The binder covered a surface of the target built mostly from β-strands, where exposed aromatic and aliphatic side chains lay among charged ones, with a few loops and the N-terminus completing the site. The target was a Phage-Barnase-EndoU-ColicinE5/D-RelE like nuclease 2 domain-containing protein from Bacillaceae, and the binder was a 64-residue minibinder that met it with two helices. All structures and binding effects described here were computed, not measured.

Target sequence: MKNNTFAIFNGKEYSAGIKADGRIILRSQDPKDELNGFIEKSFNNKKIYVKYVSRNGIQEMYHKTIKAHYKGYVFEVVYQKDNIISIVTIVGDYKKWENIGMSTIDKGIYQKWVKKDDVLIDIDKEKIL

Starting binder sequence: GVEDLDMAAFVTQIRFNEAIDRLAAEGGEEAAKEQREAEKDYVRRMKLLLVLFAEAKEAERANQ

Co-folded model of the target and the binder:
């Protein structure tokens, strides 16, 4: 549903983007990354840390999609921490989603909080570059 | 441009995660209600960003 691009740099996963000039931008919310050459930046009143690197410095780069298999269907994971997972869909059969206990949170958007034990998490990484 | 949209998606994810973490720590019925509103806002914003990404990419191709 959204751009989910990540890169591995010095063994750590960062949110990533490819600039028009071919450089890779890495994005972090961890201020300790300043020790590794990330520069503090403010975007929409939020402190973040960014570093521009050449492609040669990137170990891996991929699109990451996190899916949850729940009651025979596949949903997108939008939050996962500890034993709590939020699953969402914006497609499919309204009656089917209600039958498995999902709630409409807006027109065309169905969501449910589920426990980790109730789902099988599937992480798909589509390598780019 | 596309770079600004990427940054907006990153910040949106951070704010959502922080909101859910805070509301989970509070607990209770009012926090649960606020969690649902935060999820609604997140999904709406990410759907909007997806549309804007597609439009920005198409505009770039049309100008080549």
């Amino acid at each position: 549903m959204k751009n989910n691009t990540f890169a591995i740099f010095n063994g750590k996963e960062y949110s990533a983007g490819i600039k028009a000039d071919g450089r890779i931008i890495l994005r972090s919310q961890d201020p300790k990354d300043e020790l590794n050459g990330f520069i503090e930046k403010s975007f929409n009143n939020k402190k973040i840390y960014v570093k521009y690197v050449s492609r040669n410095g990137i170990q891996e780069m991929y699109h990451k999609t996190i899916k949850a298999h729940y009651k025979g269907y596949v949903f997108e994971v939008v939050y996962q921490k500890d034993n709590i997972i939020s699953i969402v869909t914006i497609v499919g059969d309204y009656k089917k989603w209600e039958n498995i206990g999902m709630s409409t949170i807006d027109k065309g958007i169905y969501q449910k909080w589920v426990k980790k034990d109730d789902v099988l998490i599937d992480i798909d990484k589509e390598k780019i570059l | 441009g596309v770079e600004d949209l990427d940054m907006a998606a990153f910040v949106t994810q951070i704010r959502f995660n922080e909101a859910i973490d805070r509301l989970a720590a509070e607990g209770g019925e009012e926090a649960a209600k606020e969690q649902r509103e935060a999820e609604k806002d997140y999904v709406r914003r990410m759907k909007l960003l997806l549309v804007l990404f597609a439009e920005a990419k198409e505009a770039e191709r049309a100008n080549q």

In the starting model, binder helix 1 laid M7, A8, F10 and V11 on a patch around target R27, F43 and I48, then continued toward target Y79 and W113. Helix 2 ran from target W113 past I105 and I109 to the target's N-terminus. Each variant carried one or two binder mutations and was compared with the reference, the best design up to that point, beginning with the starting sequence.

In terms of predicted binding, Y42W made the binder inferior to the reference. The tyrosine, in helix 2, had rested against target V78. The variant could not be placed on the target with confidence, so a poor fit of the larger indole ring remained only a possible explanation. Y42 was retained.

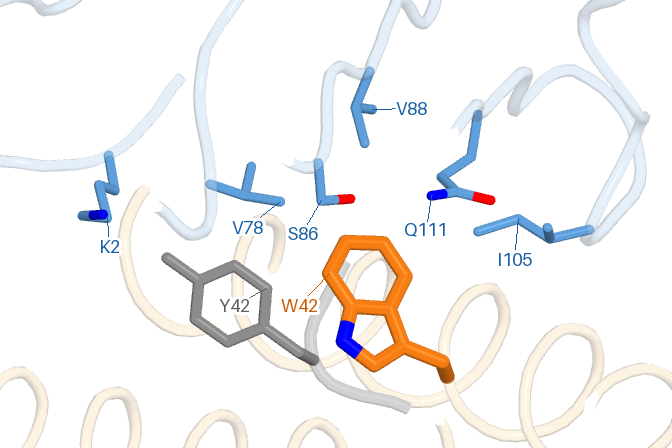
Y42W laid onto the earlier design's pose, with the old side chain in gray, the new one in orange and target residues, including V78, S86 and V88, in blue. Here and below, any dashes link polar atoms that lie close in one sampled model; the text follows the consensus of the predictions, so the two can differ.

Set against the reference, the helix 2 pair E39T and F53I was predicted to bind far better. Binder E39 had hydrogen-bonded to target S86 and Q111 and lain against Q111 and W113, whereas threonine packed against I105 and Q111. Position 53 had no persistent target contact with either side chain. Elsewhere, binder Q35 gained a hydrogen bond to target W113, and binder L50 met target K2. A small, neutral residue may have suited this partly hydrophobic site better than a carboxylate, which is costly to strip of water, but neither mutation was tested alone. Both entered the reference.

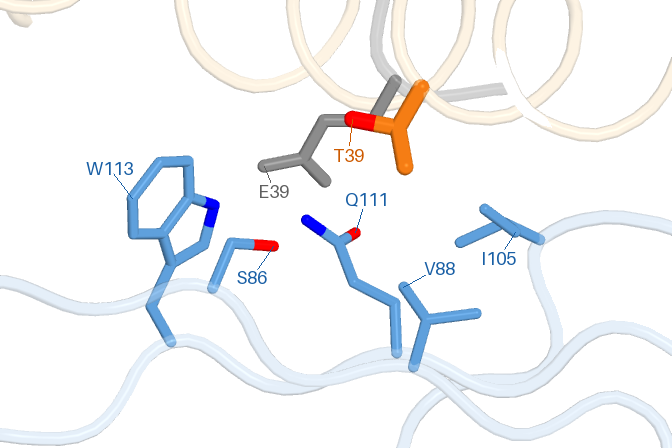
E39T among target S86, V88, I105, Q111 and W113.

The binder with L50D was expected to bind more avidly than the reference. Aspartate kept the leucine's contact between helix 2 and target K2 and added a hydrogen bond to that residue's backbone, although binder T39 ceased to pack against target Q111. An acidic group plausibly suited the positively charged surroundings of a lysine at the N-terminus. L50D was carried forward.

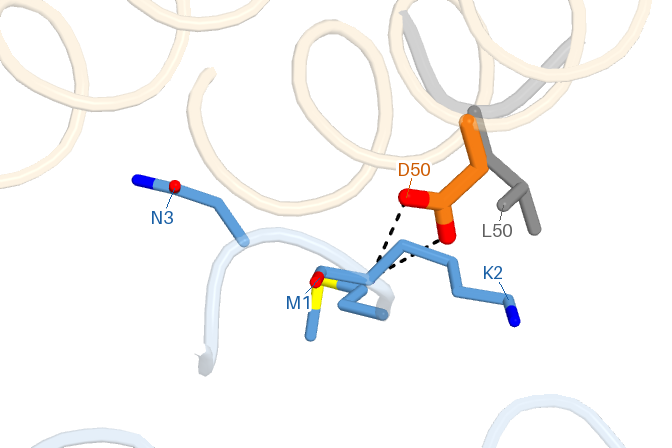
L50D beside target M1, K2 and N3.

For K47L, in helix 2, predicted binding showed no clear shift in either direction. Lysine and leucine both leaned on target I90, suggesting that this contact relied on the hydrocarbon part of the side chain and had little need of the charge. The reference kept K47.

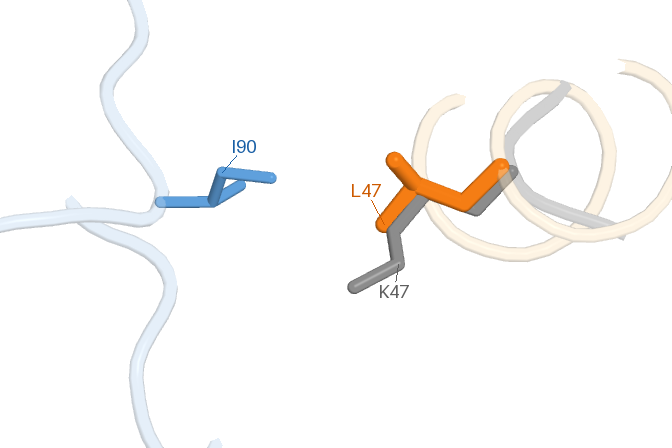
K47L next to target I90.

As modelled, Q35E left the binder on par with the reference. The glutamine in helix 2 had packed against target W113 and hydrogen-bonded to it, while glutamate only grazed that residue. Binder Y42 also lost contact with target M1. These losses did not explain the level outcome, and the mutation was not adopted.

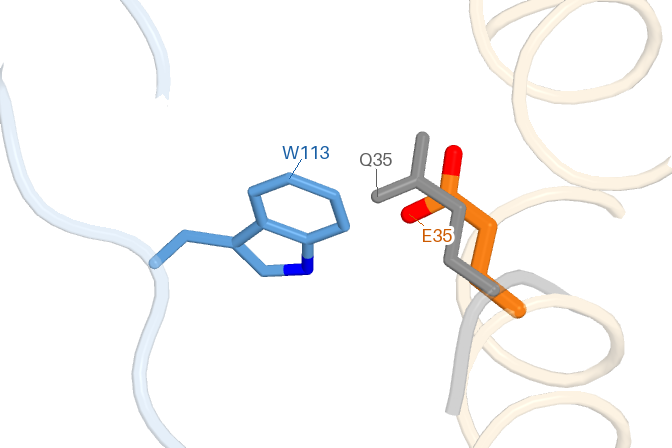
Q35E next to target W113.

Compared with the reference, F16L was predicted to bind far worse. The phenylalanine in helix 1 sat against target V78 in the reference, and leucine scarcely reached it. Binder E3 also shifted from target I25 and Y52 to K19 and the A20 backbone, binder D6 gained a salt bridge with target R27, and binder Q35 lost its hydrogen bond to target W113. The reach of the aromatic ring may have helped to seat the whole helix, and F16 stayed.

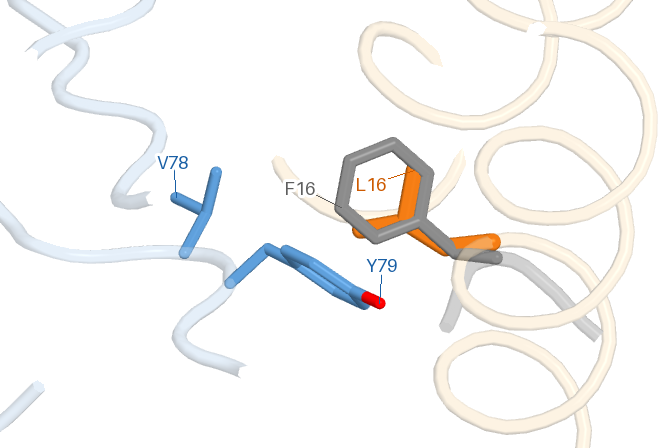
F16L near target V78 and Y79.

The binder with D50E was expected to bind about as avidly as the reference. Glutamate still lay against target K2 but lacked the backbone hydrogen bond, and binder Y42 parted from target M1. The shared negative charge therefore seemed more important at position 50 than that particular bond. Aspartate remained in place.

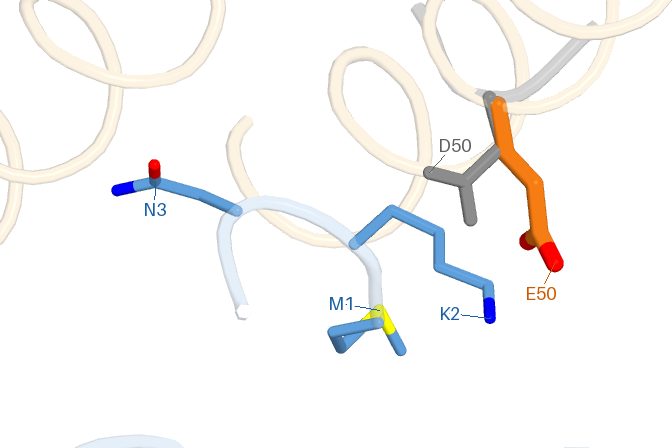
D50E beside target M1, K2 and N3.

With F16W, the direction of predicted binding was downward. Tryptophan exchanged the phenylalanine's packing against target V78 for a hydrogen bond to its backbone, while binder T39 regained contact with target Q111. Taken with F16L, this suggested that the position needed close nonpolar contact with the valine, which neither the smaller nor the larger replacement supplied. The mutation was dropped.

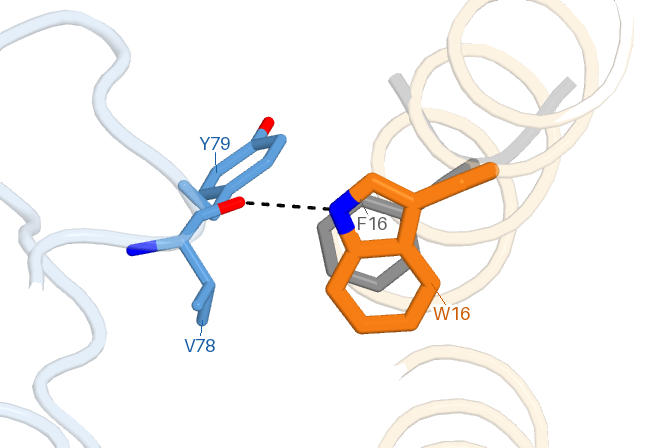
F16W near target V78 and Y79.

In computed binding, M7Y put the binder level with the reference. The methionine in helix 1 already nestled among target R27, F43, I48 and V50. Tyrosine kept those neighbours and extended to I25 and K41, and binder D6 formed a salt bridge with target R27. The wider footprint brought no evident advantage, so M7 was retained.

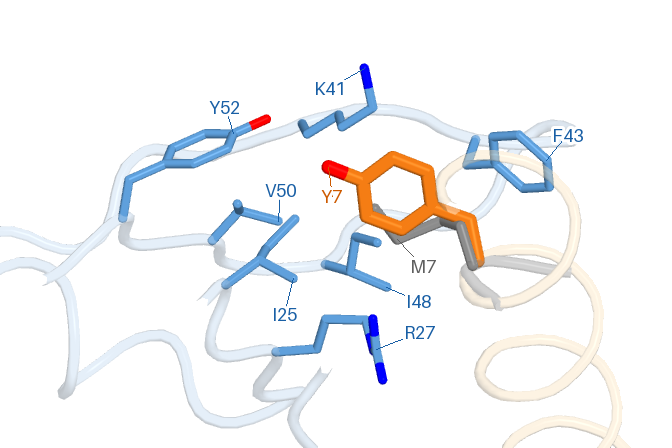
M7Y among target I25, R27, K41, F43, I48, V50 and Y52.

Relative to the reference, R36E was predicted to be roughly equivalent. Both side chains reached from helix 2 to target I105, presumably through their methylene groups, which would explain why reversing the charge mattered little. Binder D6 paired with target R27, while binder Q35 lost its hydrogen bond to target W113. The reference was unchanged.

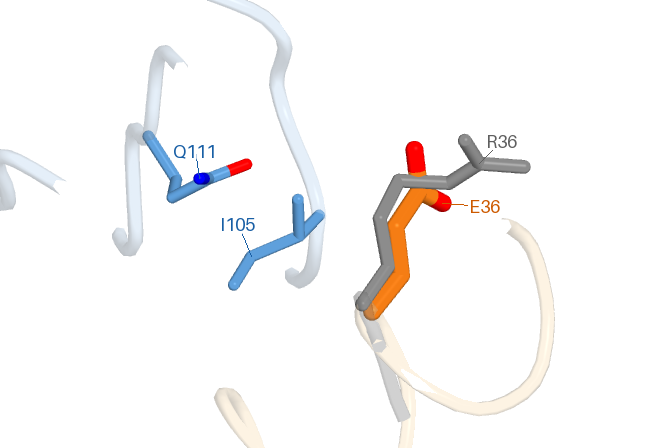
R36E near target I105 and Q111.

The binder with V11S and Q35I was expected to bind far less avidly than the reference. In helix 1, valine had contacted target F43 and K46, whereas serine kept only F43. In helix 2, isoleucine still met target W113 but could not reproduce the glutamine's hydrogen bond. Binder I20 also lost contact with target W113, and binder R15 settled against target K46. Since Q35E had been tolerated, the loss of hydrophobic bulk at position 11 was a plausible cause, but no variant separated it from the effect of the isoleucine. Neither mutation was kept.

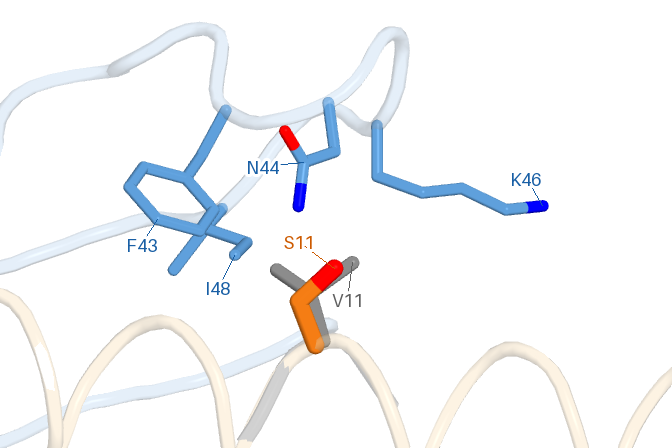
V11S among target F43, N44, K46 and I48.

K47R moved predicted binding neither up nor down to any clear degree. Arginine preserved both the positive charge and the contact with target I90, consistent with a position that accepted various side chains with a hydrocarbon stretch. Lysine again stayed.

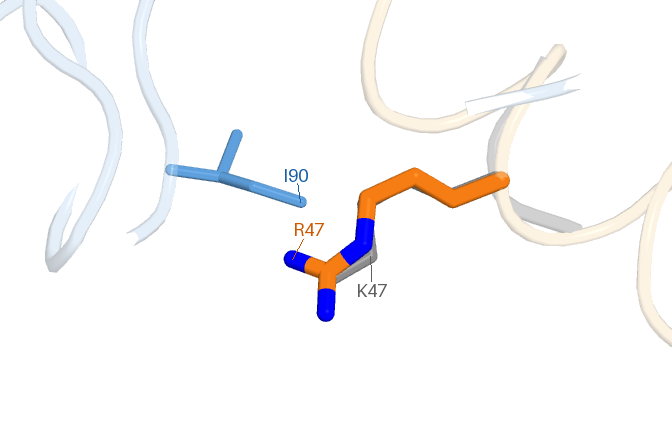
K47R next to target I90.

Together, K40G and R44H left modelled binding comparable to that of the reference. Binder K40 had lain across target I105 and D106, whereas glycine only brushed I105 and I109. One turn along helix 2, histidine replaced the arginine's salt bridge to target D106 with a hydrogen bond and added contact with target I109. Binder D6 also paired with target R27. The mutations might have been individually neutral or have offset each other, and neither was adopted.

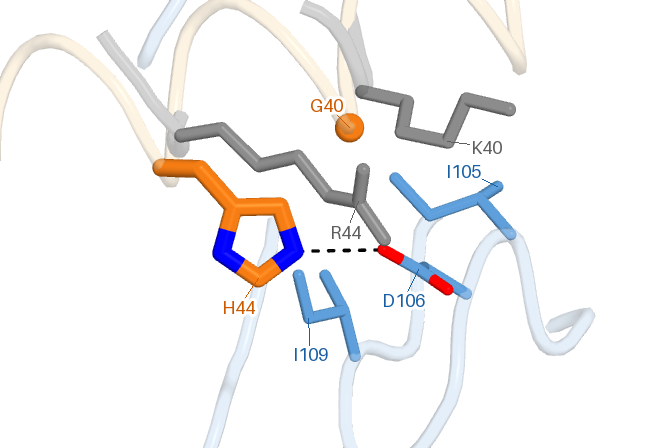
K40G and R44H near target I105, D106 and I109.

Against the reference, A24L was predicted to bind better. The alanine in helix 1 had hardly reached target I84, while leucine packed against target Y79 and W113. The longer aliphatic side chain probably covered aromatic surface that a methyl group had left open. Binder Q35 and T39 also gained hydrogen bonds to target Q111, and binder D6 a salt bridge with target R27. This variant became the reference.

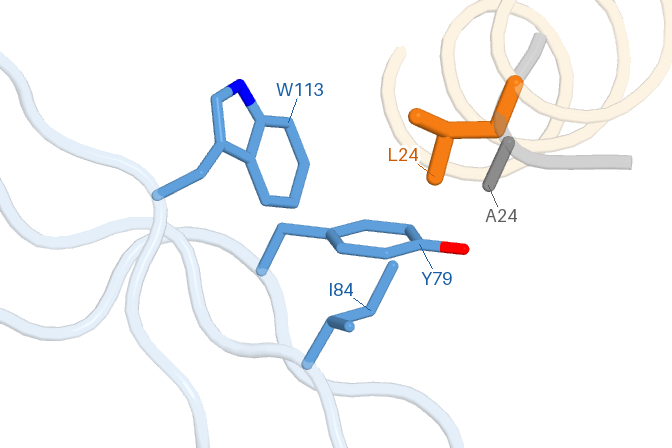
A24L among target Y79, I84 and W113.

The binder with R15P was expected to bind far less avidly than the reference. Arginine had hydrogen-bonded to the backbone of target N44, and proline made no lasting target contact. Binder F16 gained contact with target Y79, but binder E3 and Q35 lost their hydrogen bonds to target Y52 and W113, respectively, and binder L24 came away from W113. Because proline lacks the amide hydrogen that a helix needs, these scattered changes pointed to a distortion of helix 1. The mutation was dropped.

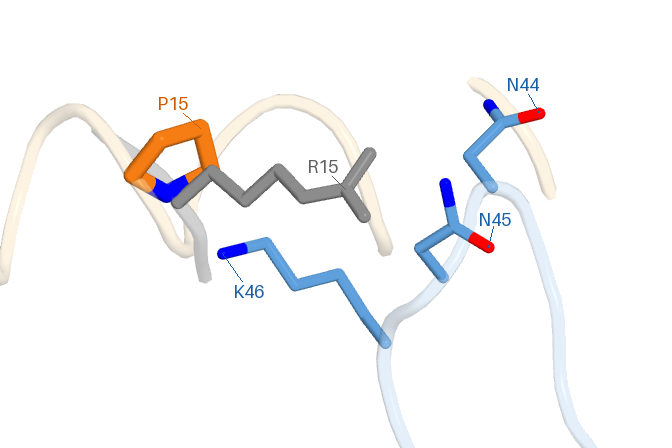
R15P beside target N44, N45 and K46.

When K47L was made in the reference that now contained L24, predicted binding held about steady. Leucine again took over the lysine's contact with target I90, and the loss of the hydrogen bond between binder T39 and target Q111 had no apparent cost. K47 was retained.

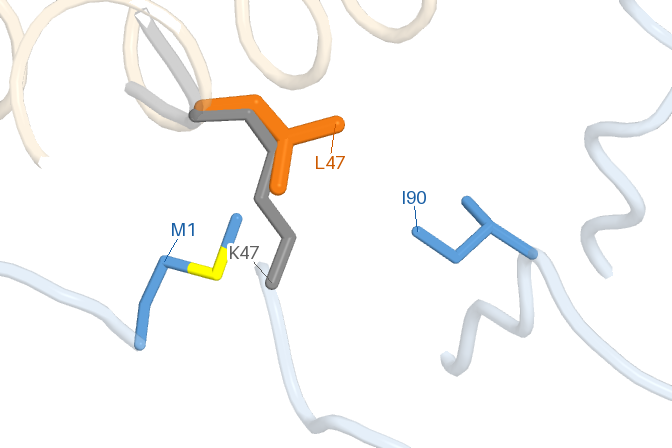
K47L near target M1 and I90.

In terms of predicted binding, R15S left the binder on par with the reference. Serine gave up the hydrogen bond to the target N44 backbone and only skimmed target K46. That bond thus appeared dispensable, supporting the inference that proline had acted through the helix backbone. The reference stood.

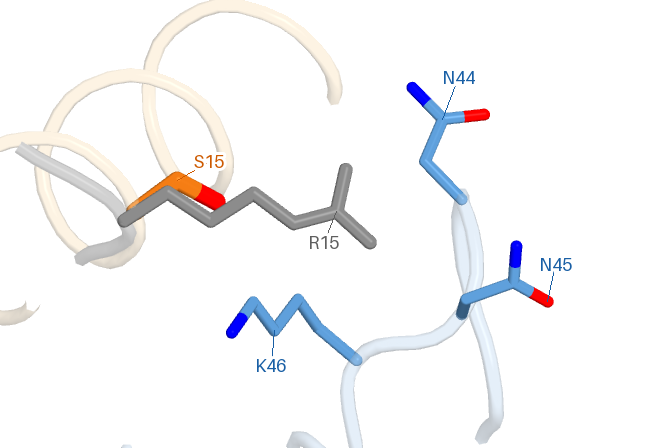
R15S beside target N44, N45 and K46.

Compared with the reference, R15E was computed to bind about equally well. Glutamate also lacked the arginine's backbone hydrogen bond and made only glancing contact with target N44 and K46. Even a reversed charge seemed acceptable here, although it offered no gain and was not carried forward.

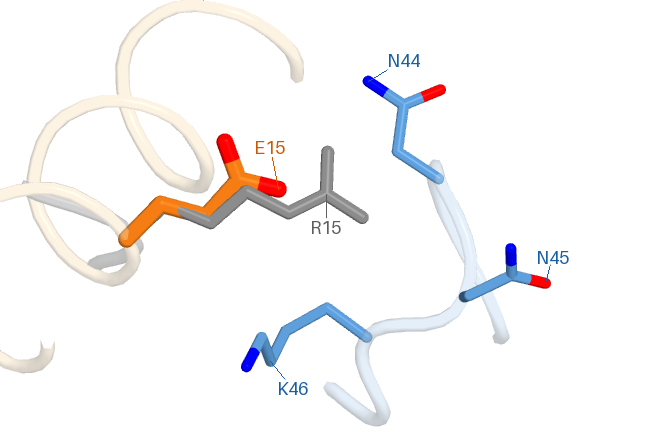
R15E beside target N44, N45 and K46.

The best design overall combined A24L, E39T, L50D and F53I. It was predicted to bind far better than the starting design, and its interface was modelled with confidence.

Final binder sequence: GVEDLDMAAFVTQIRFNEAIDRLLAEGGEEAAKEQREATKDYVRRMKLLDVLIAEAKEAERANQ

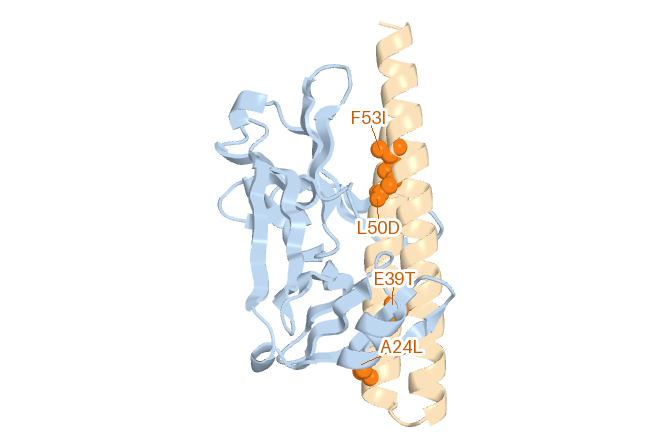
The whole final complex, with the target in pale blue, the binder in pale orange and the side chains that differ from the start as orange spheres.

The predictions favored a binder whose first helix matched the target's exposed hydrophobic groups with side chains of suitable size. The clearest preferences were phenylalanine at position 16, against target V78, and leucine over alanine at 24, joining binder I20 on target Y79 and W113. Nonpolar residues at 7, 10 and 11 covered the patch around target F43 and I48. Binder E3, D6, E18 and D21 formed salt bridges with target K19, R27, K46 and K81, respectively, although none of these acids was varied. On helix 2, the predictions favored tyrosine at 42, an acidic residue at 50 beside target K2, and threonine at 39 against target I105 and Q111, the last assessed only together with isoleucine at 53.

Binder positions 7, 36 and 47 tolerated the replacements tried, as did 40 and 44 when changed together, and position 15 accepted serine or glutamate. The choices to avoid, on these predictions, were proline at 15, leucine or tryptophan at 16, tryptophan at 42, and serine at 11 combined with isoleucine at 35. Overall, predicted binding appeared to depend more on an intact helix and well-fitted nonpolar packing than on any individual hydrogen bond that the variants removed.